Nanobody design against a bacterial mRNA interferase

Target, a bacterial mRNA interferase: MKRGDIVLVNLPQPTDGAGHEQVGTRPALVVHENNSSDVISVIMIVPFTSNLKAQKFQYTILIHPTKENGLTLPSVLLVFQLRAIDKQRIGKKIGQLEETTMKKVNQEIKDLLGL

Starting nanobody, numbered sequentially like the target: QVQLVESGGGSVQAGGSLRLSCAASGNISDFFAMGWFRQAPGKEREGVAALDVLLGETYYADSVKGRFTVSLDNAKNTVYLQMNSLKPEDTALYYCAALDEVSFAPLLGPSIYQYWGQGTQVTVSA

Folding the sequences together gives this model.
């Protein structure tokens, strides 16, 4: 698993402690740079949403499906939802984000973090 | 201007259930977050349940966990609060609220919300 991979993830949801709460499965972009000395059990990801109206919010990127990236629907990358998740929540790799688009992601992350 | 209208309030005996609805004049899929808040007489308005619209993540006050469920129906343009196992302490005026901008603050915090309904009364008798 490497930076730029698009994977299915099982995001945790807060629950009411009973009933029908479900953990959502959705595409996410791996943004964690692998370091051979890393021993932590988490990985940094950015989730996608199929809600295209999310584009109006800052720190988002619209991504169109391609053969390379493996998305099946136009999706919005929610850069402001950058988060760590347990590696055990990562499922199937569905593709790789194009390098030109990763440059846009890198810039949005820098803008989010003030770098 | 976004308008929010709550309905479904009423009187119920302890242990009962109610389902609140919040209808919006605009598309609820346009919001960042929506939430349910309540205010009992002499108390401050407090967060009850909230929903991140973009990811569908939900948040609950400790006092309602396991009893209340917030949900969103995009087709009906409505947010719901299913309230089960009601207690007299749940008696309050319940408000729907919406937020139309990115926030990193807790979604149960009322101060971040831009749009508010008029409220619907819930009364739970012993």
């Amino acid at each position: 698993m490497k930076r730029g991979d698009i994977v299915l993830v099982n995001l945790p949801q807060p629950t009411d402690g009973a009933g029908h709460e479900q953990v959502g499965t959705r595409p996410a972009l791996v943004v964690h740079e692998n370091n051979s000395s890393d021993v932590i059990s988490v990985i940094m990801i950015v989730p996608f949403t199929s809600n295209l109206k999310a584009q109006k919010f800052q720190y988002t990127i619209l991504i169109h499906p391609t053969k390379e990236n493996g998305l099946t629907l136009p999706s919005v990358l929610l850069v402001f939802q950058l988060r760590a998740i347990d590696k055990q929540r990562i499922g199937k790799k569905i593709g790789q984000l194009e390098e030109t688009t990763m440059k846009k992601v890198n810039q949005e992350i820098k803008d989010l973090l003030g770098l | 201007q976004v308008q929010l209208v709550e309905s479904g309030g009423g009187s119920v005996q302890a242990g009962g259930s109610l389902r609140l609805s919040c209808a919006a004049s605009g598309n609820i899929s346009d919001f960042f977050a929506m939430g349910w808040f309540r205010q009992a007489p002499g108390k401050e308005r407090e967060g009850v349940a909230a929903l991140d619209v973009l990811l569908g993540e939900t948040y609950y006050a400790d006092s309602v966990k396991g009893r209340f469920t917030v949900s969103l129906d995009n087709a009906k343009n409505t947010v719901y609060l299913q309230m089960n196992s009601l207690k007299p302490e749940d008696t309050a005026l319940y408000y729907c609220a919406a937020l139309d901008e990115v926030s990193f603050a807790p979604l149960l915090g009322p101060s971040i919300y831009q749009y508010w309904g008029q409220g619907t009364q819930v009364t739970v008798s012993a």

All structures and binding effects described here were inferred by computation, and none was observed experimentally.

Design 1. Three nanobody mutations came together: glycine 56 to serine, aspartate 100 to glutamate and phenylalanine 104 to leucine. On the target, Gly56 had made a backbone hydrogen bond to Gln13, Asp100 had paired with Lys56, and Phe104 had packed against Phe80 and Leu112. Predicted affinity fell sharply. No reliable pose emerged, leaving the cause unresolved.

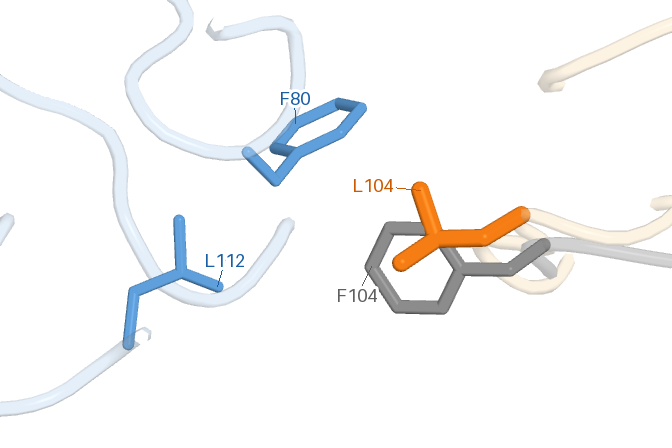
Phenylalanine 104 to leucine, with the old side chain gray, the new one orange and target Phe80 and Leu112 blue. In every panel, a dashed line is a polar contact in that particular model; only those that persist from model to model count as bonds in the text.

Design 2. The starting nanobody next received phenylalanine 31 to leucine and leucine 55 to phenylalanine. Phe31 had only grazed target Phe57, whereas Leu55 nestled among target Arg26, Pro47, Leu78 and Gln81. The pair was predicted to be very harmful. The binding geometry was uncertain, but a ring may be too bulky for Leu55's pocket.

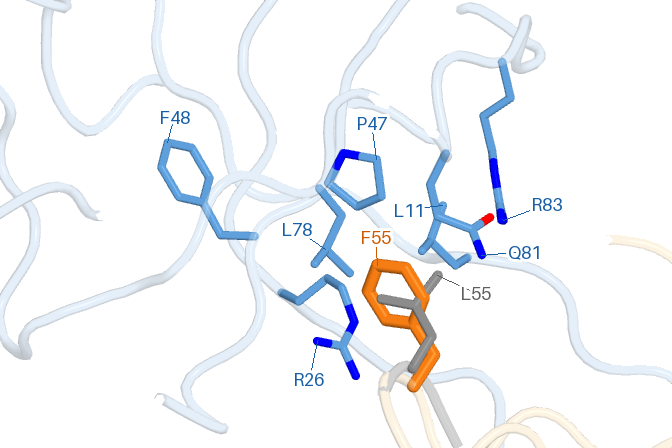
Leucine 55 to phenylalanine, overlaid on the earlier pose near target Arg26, Pro47 and Leu78.

Design 3. Leucine 55 to threonine and phenylalanine 104 to methionine altered that same pocket residue and the ring against target Phe80 and Leu112. This was a far poorer predicted binder. It could not be placed confidently, though either mutation might have cost hydrophobic packing.

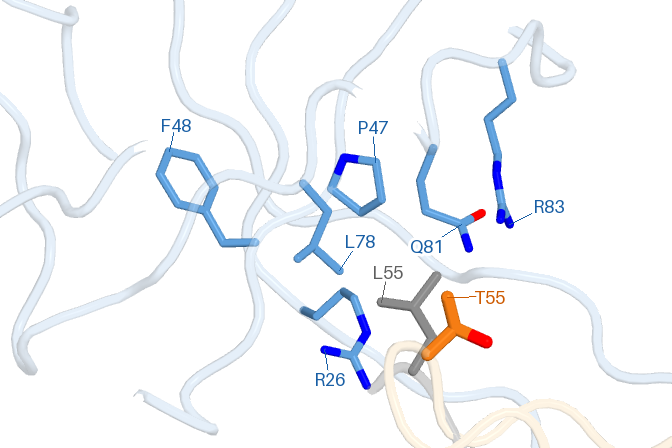
Leucine 55 to threonine, overlaid on the earlier pose near target Arg26, Pro47 and Leu78.

Design 4. This combined aspartate 30 to leucine, leucine 54 to isoleucine and glycine 56 to proline. Asp30 had engaged target Lys53 and Lys56, Leu54 target Thr49, Ala54, Phe57 and Leu78, and Gly56 target Gln13. The predicted effect was negative, with no dependable pose. Isoleucine and proline both restrict the backbone, which may have disturbed CDR2.

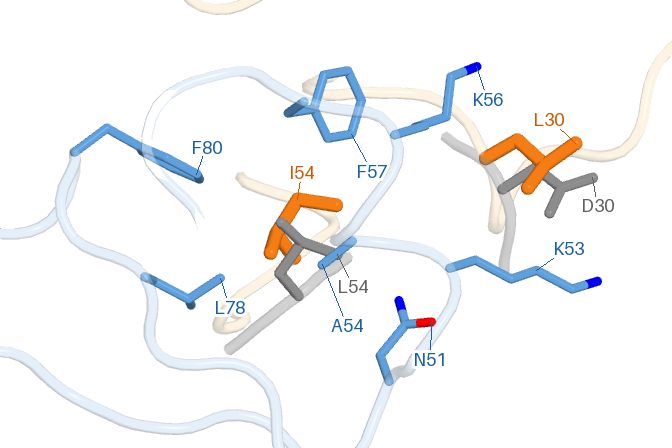
Leucine 54 to isoleucine and aspartate 30 to leucine, with target Lys53, Phe57 and Leu78.

Design 5. The mutations were aspartate 52 to glutamate, leucine 54 to aspartate and valine 102 to alanine. Asp52 had hydrogen-bonded to target Gln81, while Leu54 and Val102 both packed on target Phe57, Val102 also reaching Phe80. The set was computed to be strongly unfavorable. The pose was unresolved; a charge at the largely nonpolar position 54 was one plausible cause.

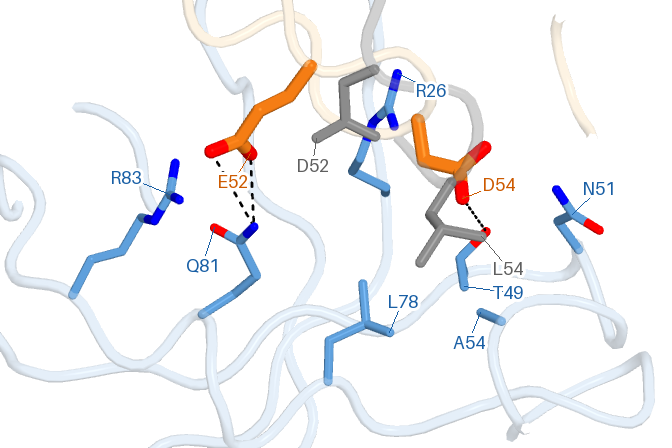
Leucine 54 to aspartate and aspartate 52 to glutamate, with target Leu78 and Gln81.

Design 6. Aspartate 30 to glutamine and phenylalanine 32 to tyrosine accompanied glycine 109 to aspartate. Asp30 had formed a salt bridge with target Lys53, Phe32 had rested on target Phe57 and Phe80, and Gly109 had no steady contact. Predicted affinity rose, making this the current lead. Gln30 gave up the bridge but kept a backbone hydrogen bond to target Lys56. Tyr32 retained its packing and hydrogen-bonded to target Gln81, Asp109 stayed clear, and nanobody Thr69 met target Asp16. No single mutation could be credited.

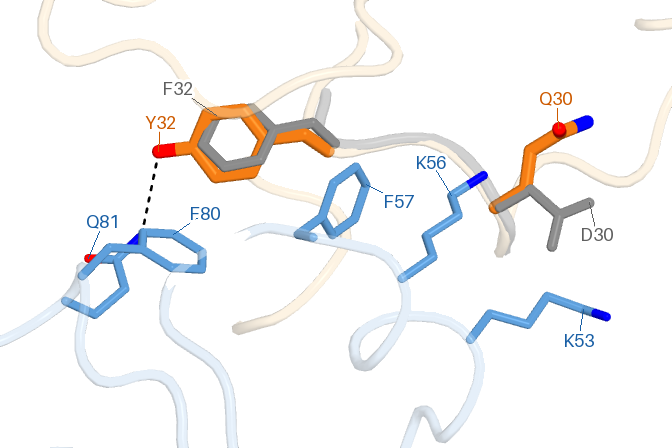
Aspartate 30 to glutamine and phenylalanine 32 to tyrosine, with target Lys53, Lys56, Phe57, Phe80 and Gln81.

Design 7. The current lead received tyrosine 32 to phenylalanine, glutamate 57 to aspartate and threonine 58 to proline. These residues had, respectively, hydrogen-bonded to target Gln81, paired with Arg83 and packed on Pro14. Predicted affinity dropped steeply, and no convincing pose was found. Since the starting nanobody had accommodated Phe32, the shorter acid or the proline seemed likelier causes.

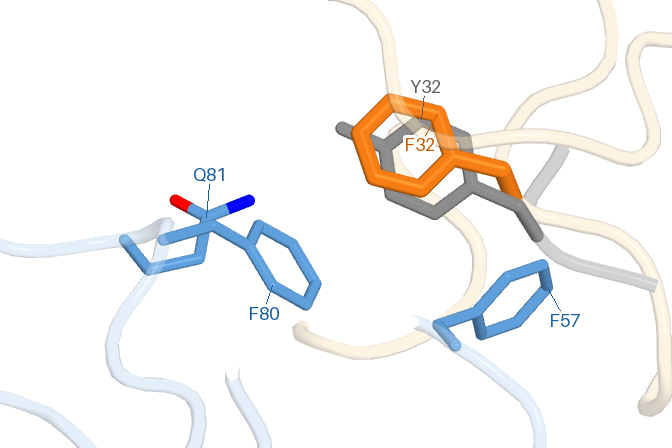
Tyrosine 32 to phenylalanine, with target Phe57, Phe80 and Gln81.

Design 8. Serine 29 to threonine, leucine 54 to phenylalanine and glutamate 101 to alanine came next. Ser29 had made a backbone hydrogen bond to target Asn51, Leu54 had packed on target Ala54, Phe57 and Leu78, and Glu101 had brushed target Phe57. The combination was predicted to be harmful. Thr29 lost the hydrogen bond, and Phe54 spread toward target Asn51 and Lys53 but left Leu78. Either loss may have mattered.

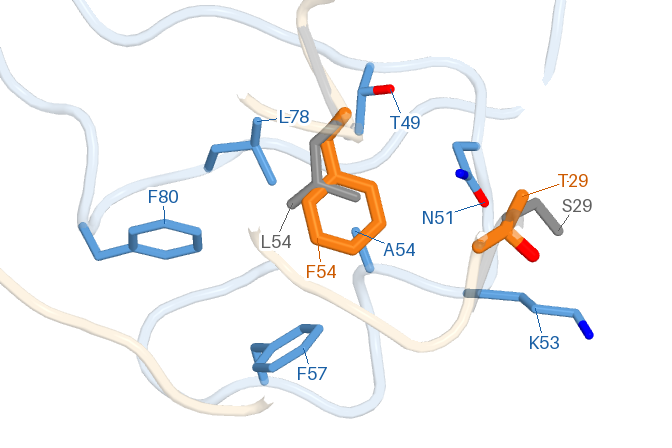
Leucine 54 to phenylalanine and serine 29 to threonine, with target Asn51, Lys53, Phe57 and Leu78.

Design 9. Glycine 56 to aspartate and alanine 105 to arginine changed two residues without steady target contacts in the current lead. The result was a better predicted binder and became the current lead. Asp56 lightly touched target Gln13 and Arg26, while Arg105 made no lasting contact. Attraction to Arg26 may have helped, but such faint contacts did not explain the gain.

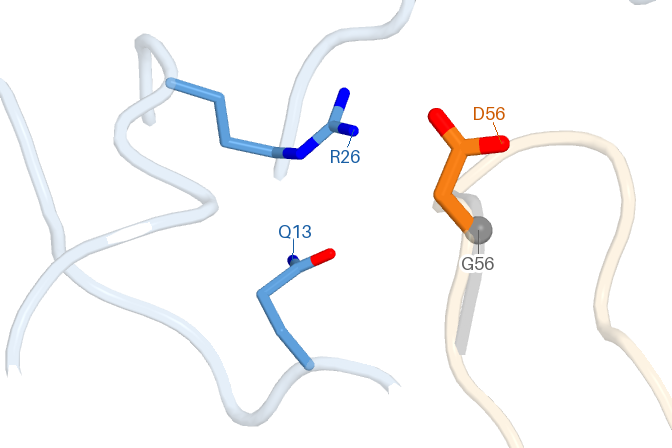
Glycine 56 to aspartate, with target Gln13 and Arg26.

Design 10. Tyrosine 32 to leucine, alone, replaced the ring that packed on target Phe57 and Phe80 and hydrogen-bonded to Gln81. The predicted effect was positive, and the mutation joined the current lead. Leu32 still touched both phenylalanines, so the hydrogen bond appeared dispensable. Nanobody Leu54 gained target Asn51 while Val102 left target Phe57, suggesting that the smaller side chain let the loops settle differently.

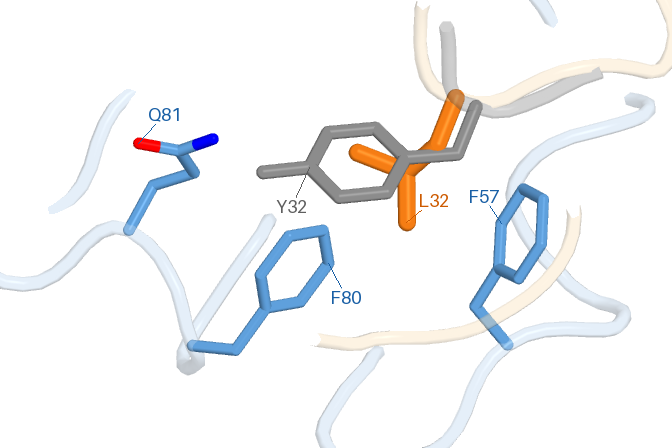
Tyrosine 32 to leucine, with target Phe57, Phe80 and Gln81.

Design 11. Phenylalanine 31 to lysine changed a residue at the edge of target Phe57. It was computed to be unfavorable. Lys31 lay near target Lys56, where like charges probably repelled. Nanobody Gln30 gained packing on target Lys53, but Asp56 lost the salt bridge to target Arg26 that it had in the current lead.

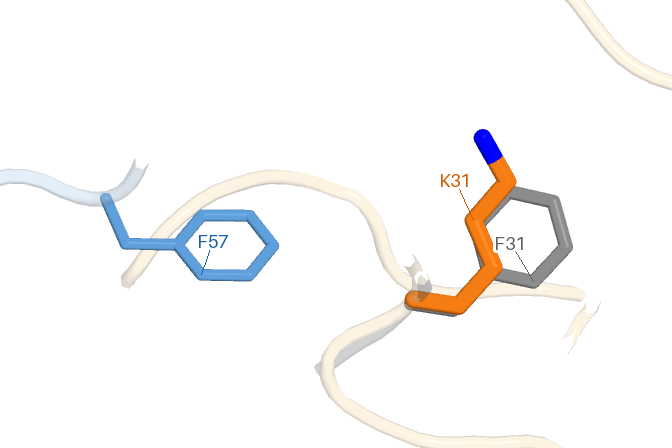
Phenylalanine 31 to lysine, with target Phe57.

Design 12. Asparagine 27 to glutamate was paired with leucine 55 to asparagine. Asn27 had skimmed target Lys53, and Leu55 had filled its pocket beside target Arg26. Predicted affinity fell a long way. Glu27 formed a salt bridge with Lys53 and Asn55 hydrogen-bonded to target Gln81, but packing on target Pro47 and Leu78 vanished. The polar gains apparently could not replace it.

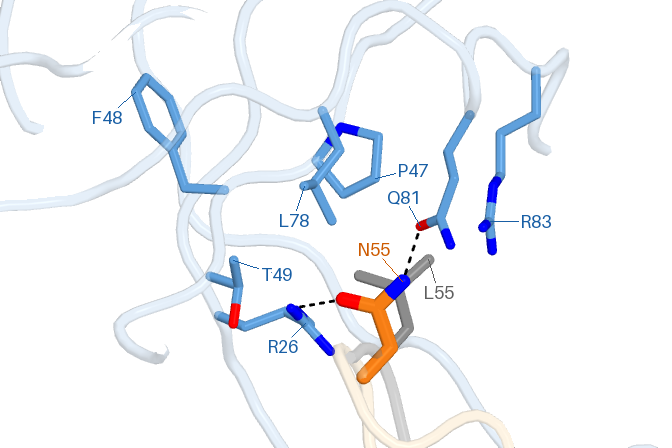
Leucine 55 to asparagine, with target Arg26, Pro47, Leu78 and Gln81.

Design 13. Aspartate 100 to glutamate, now alone, lengthened the acid paired with target Lys56. It was predicted to be very harmful. The salt bridge survived, so the contacts offered no explanation; the extra methylene may have strained CDR3.

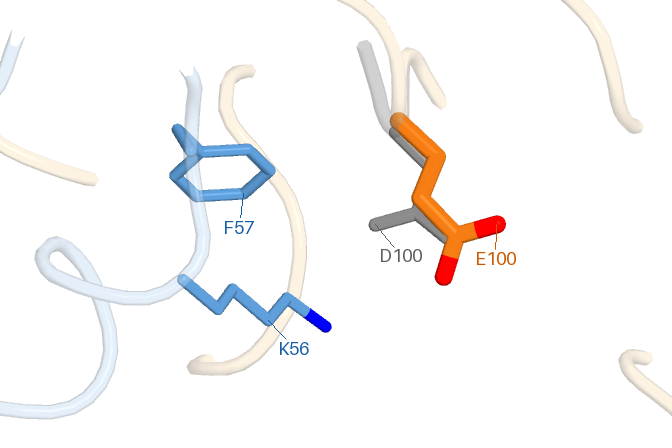
Aspartate 100 to glutamate, with target Lys56 and Phe57.

Design 14. Leucine 54 to valine shortened the side chain lying against target Asn51, Ala54, Phe57 and Leu78. The predicted effect was strongly negative. Val54 kept the backbone hydrogen bond to target Thr49 but no longer packed on Asn51 or Phe57, and nanobody Asp56 lost its bridge to target Arg26. Leucine's length and shape both seemed to matter.

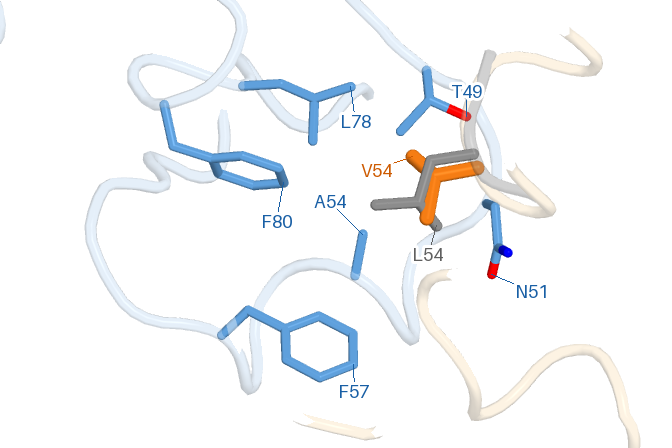
Leucine 54 to valine, with target Thr49, Asn51, Ala54, Phe57 and Leu78.

Design 15. Leucine 32 to phenylalanine and glutamate 57 to phenylalanine replaced residues touching the target's Phe57 and Phe80 and its Arg83, respectively. This was a much poorer predicted binder. Phe32 kept the same partners, while the ring at 57 packed on target Leu11, Gln13 and Arg83. That packing probably failed to repay the lost salt bridge, though Phe32 may have contributed.

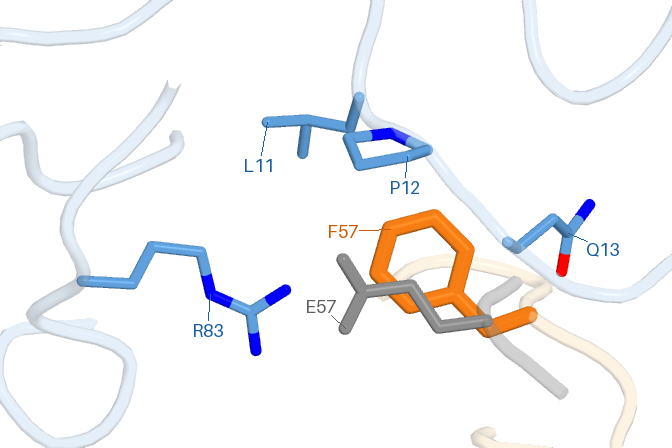
Glutamate 57 to phenylalanine, with target Leu11, Gln13 and Arg83.

Design 16. Aspartate 56 to phenylalanine, threonine 58 to proline and aspartate 100 to alanine altered the partners of target Arg26, Pro14 and Lys56, respectively. Together they were computed to be highly unfavorable. Both salt bridges and the Pro14 packing disappeared, with only glancing contacts in return, which likely explained the decline.

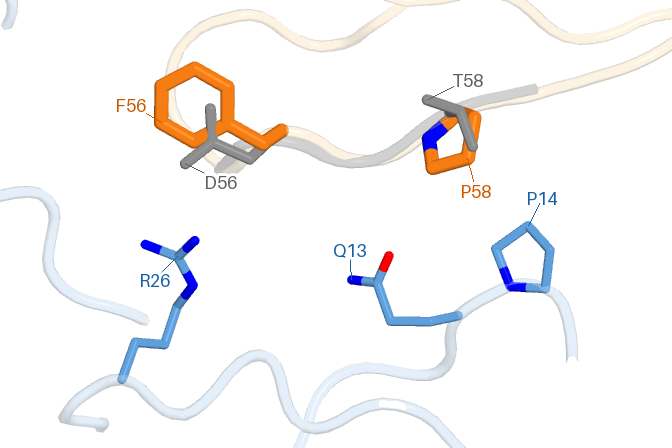
Aspartate 56 to phenylalanine and threonine 58 to proline, with target Gln13, Pro14 and Arg26.

Design 17. Glutamate 57 to tyrosine exchanged the acid paired with target Arg83 for a polar ring. Predicted affinity fell. Tyr57 packed along target Leu11 through Pro14 and Val23, and hydrogen-bonded to Arg83 and the Pro12 backbone. Even this broader contact seemed worth less than glutamate's charge pairing.

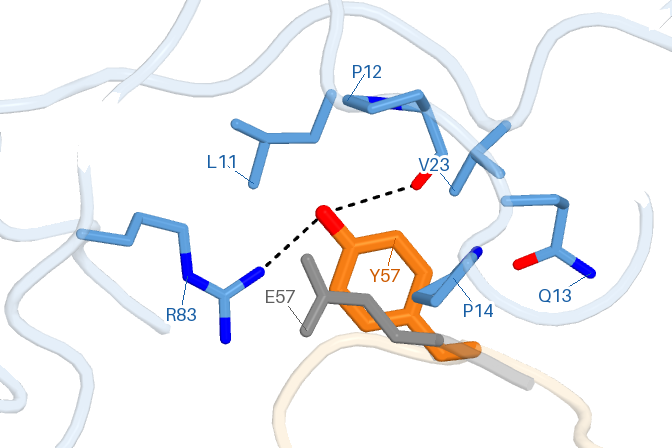
Glutamate 57 to tyrosine, with target Leu11, Pro12, Gln13, Pro14, Val23 and Arg83.

Design 10 was the best overall, a far better predicted binder than the start, with a confidently modelled interface. It carried Gln30, Leu32, Asp56, Arg105 and Asp109.

Final nanobody: QVQLVESGGGSVQAGGSLRLSCAASGNISQFLAMGWFRQAPGKEREGVAALDVLLDETYYADSVKGRFTVSLDNAKNTVYLQMNSLKPEDTALYYCAALDEVSFRPLLDPSIYQYWGQGTQVTVSA

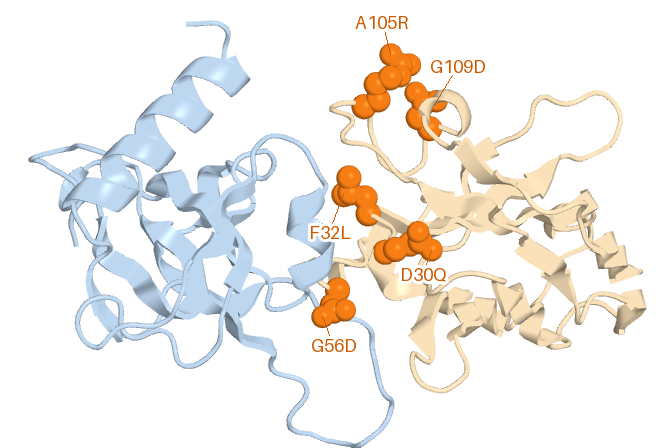
The final complex, with the target pale blue, the nanobody pale orange and side chains differing from the start as orange spheres.

For this target, the predictions favored a closely fitted hydrophobic center. Nanobody Leu54 and Leu55 covered the target surface around Pro47, Ala54, Phe57 and Leu78, with backbone hydrogen bonds to Thr49 and Arg26. Every design replacing either fared worse, although only valine 54 was tested alone. Leucine was preferred to tyrosine at nanobody position 32, and joined Val102 and Phe104 around target Phe80.

Around that center, the predictions favored acids facing the target's basic residues: Asp56 at Arg26, Glu57 at Arg83 and Asp100 at Lys56, with Asp52 hydrogen-bonding to Gln81. Salt bridges to target Lys53 appeared dispensable. They argued against resizing the paired leucines or making them polar, lengthening Asp100, trading Glu57 for a ring, and placing a positive charge at nanobody position 31.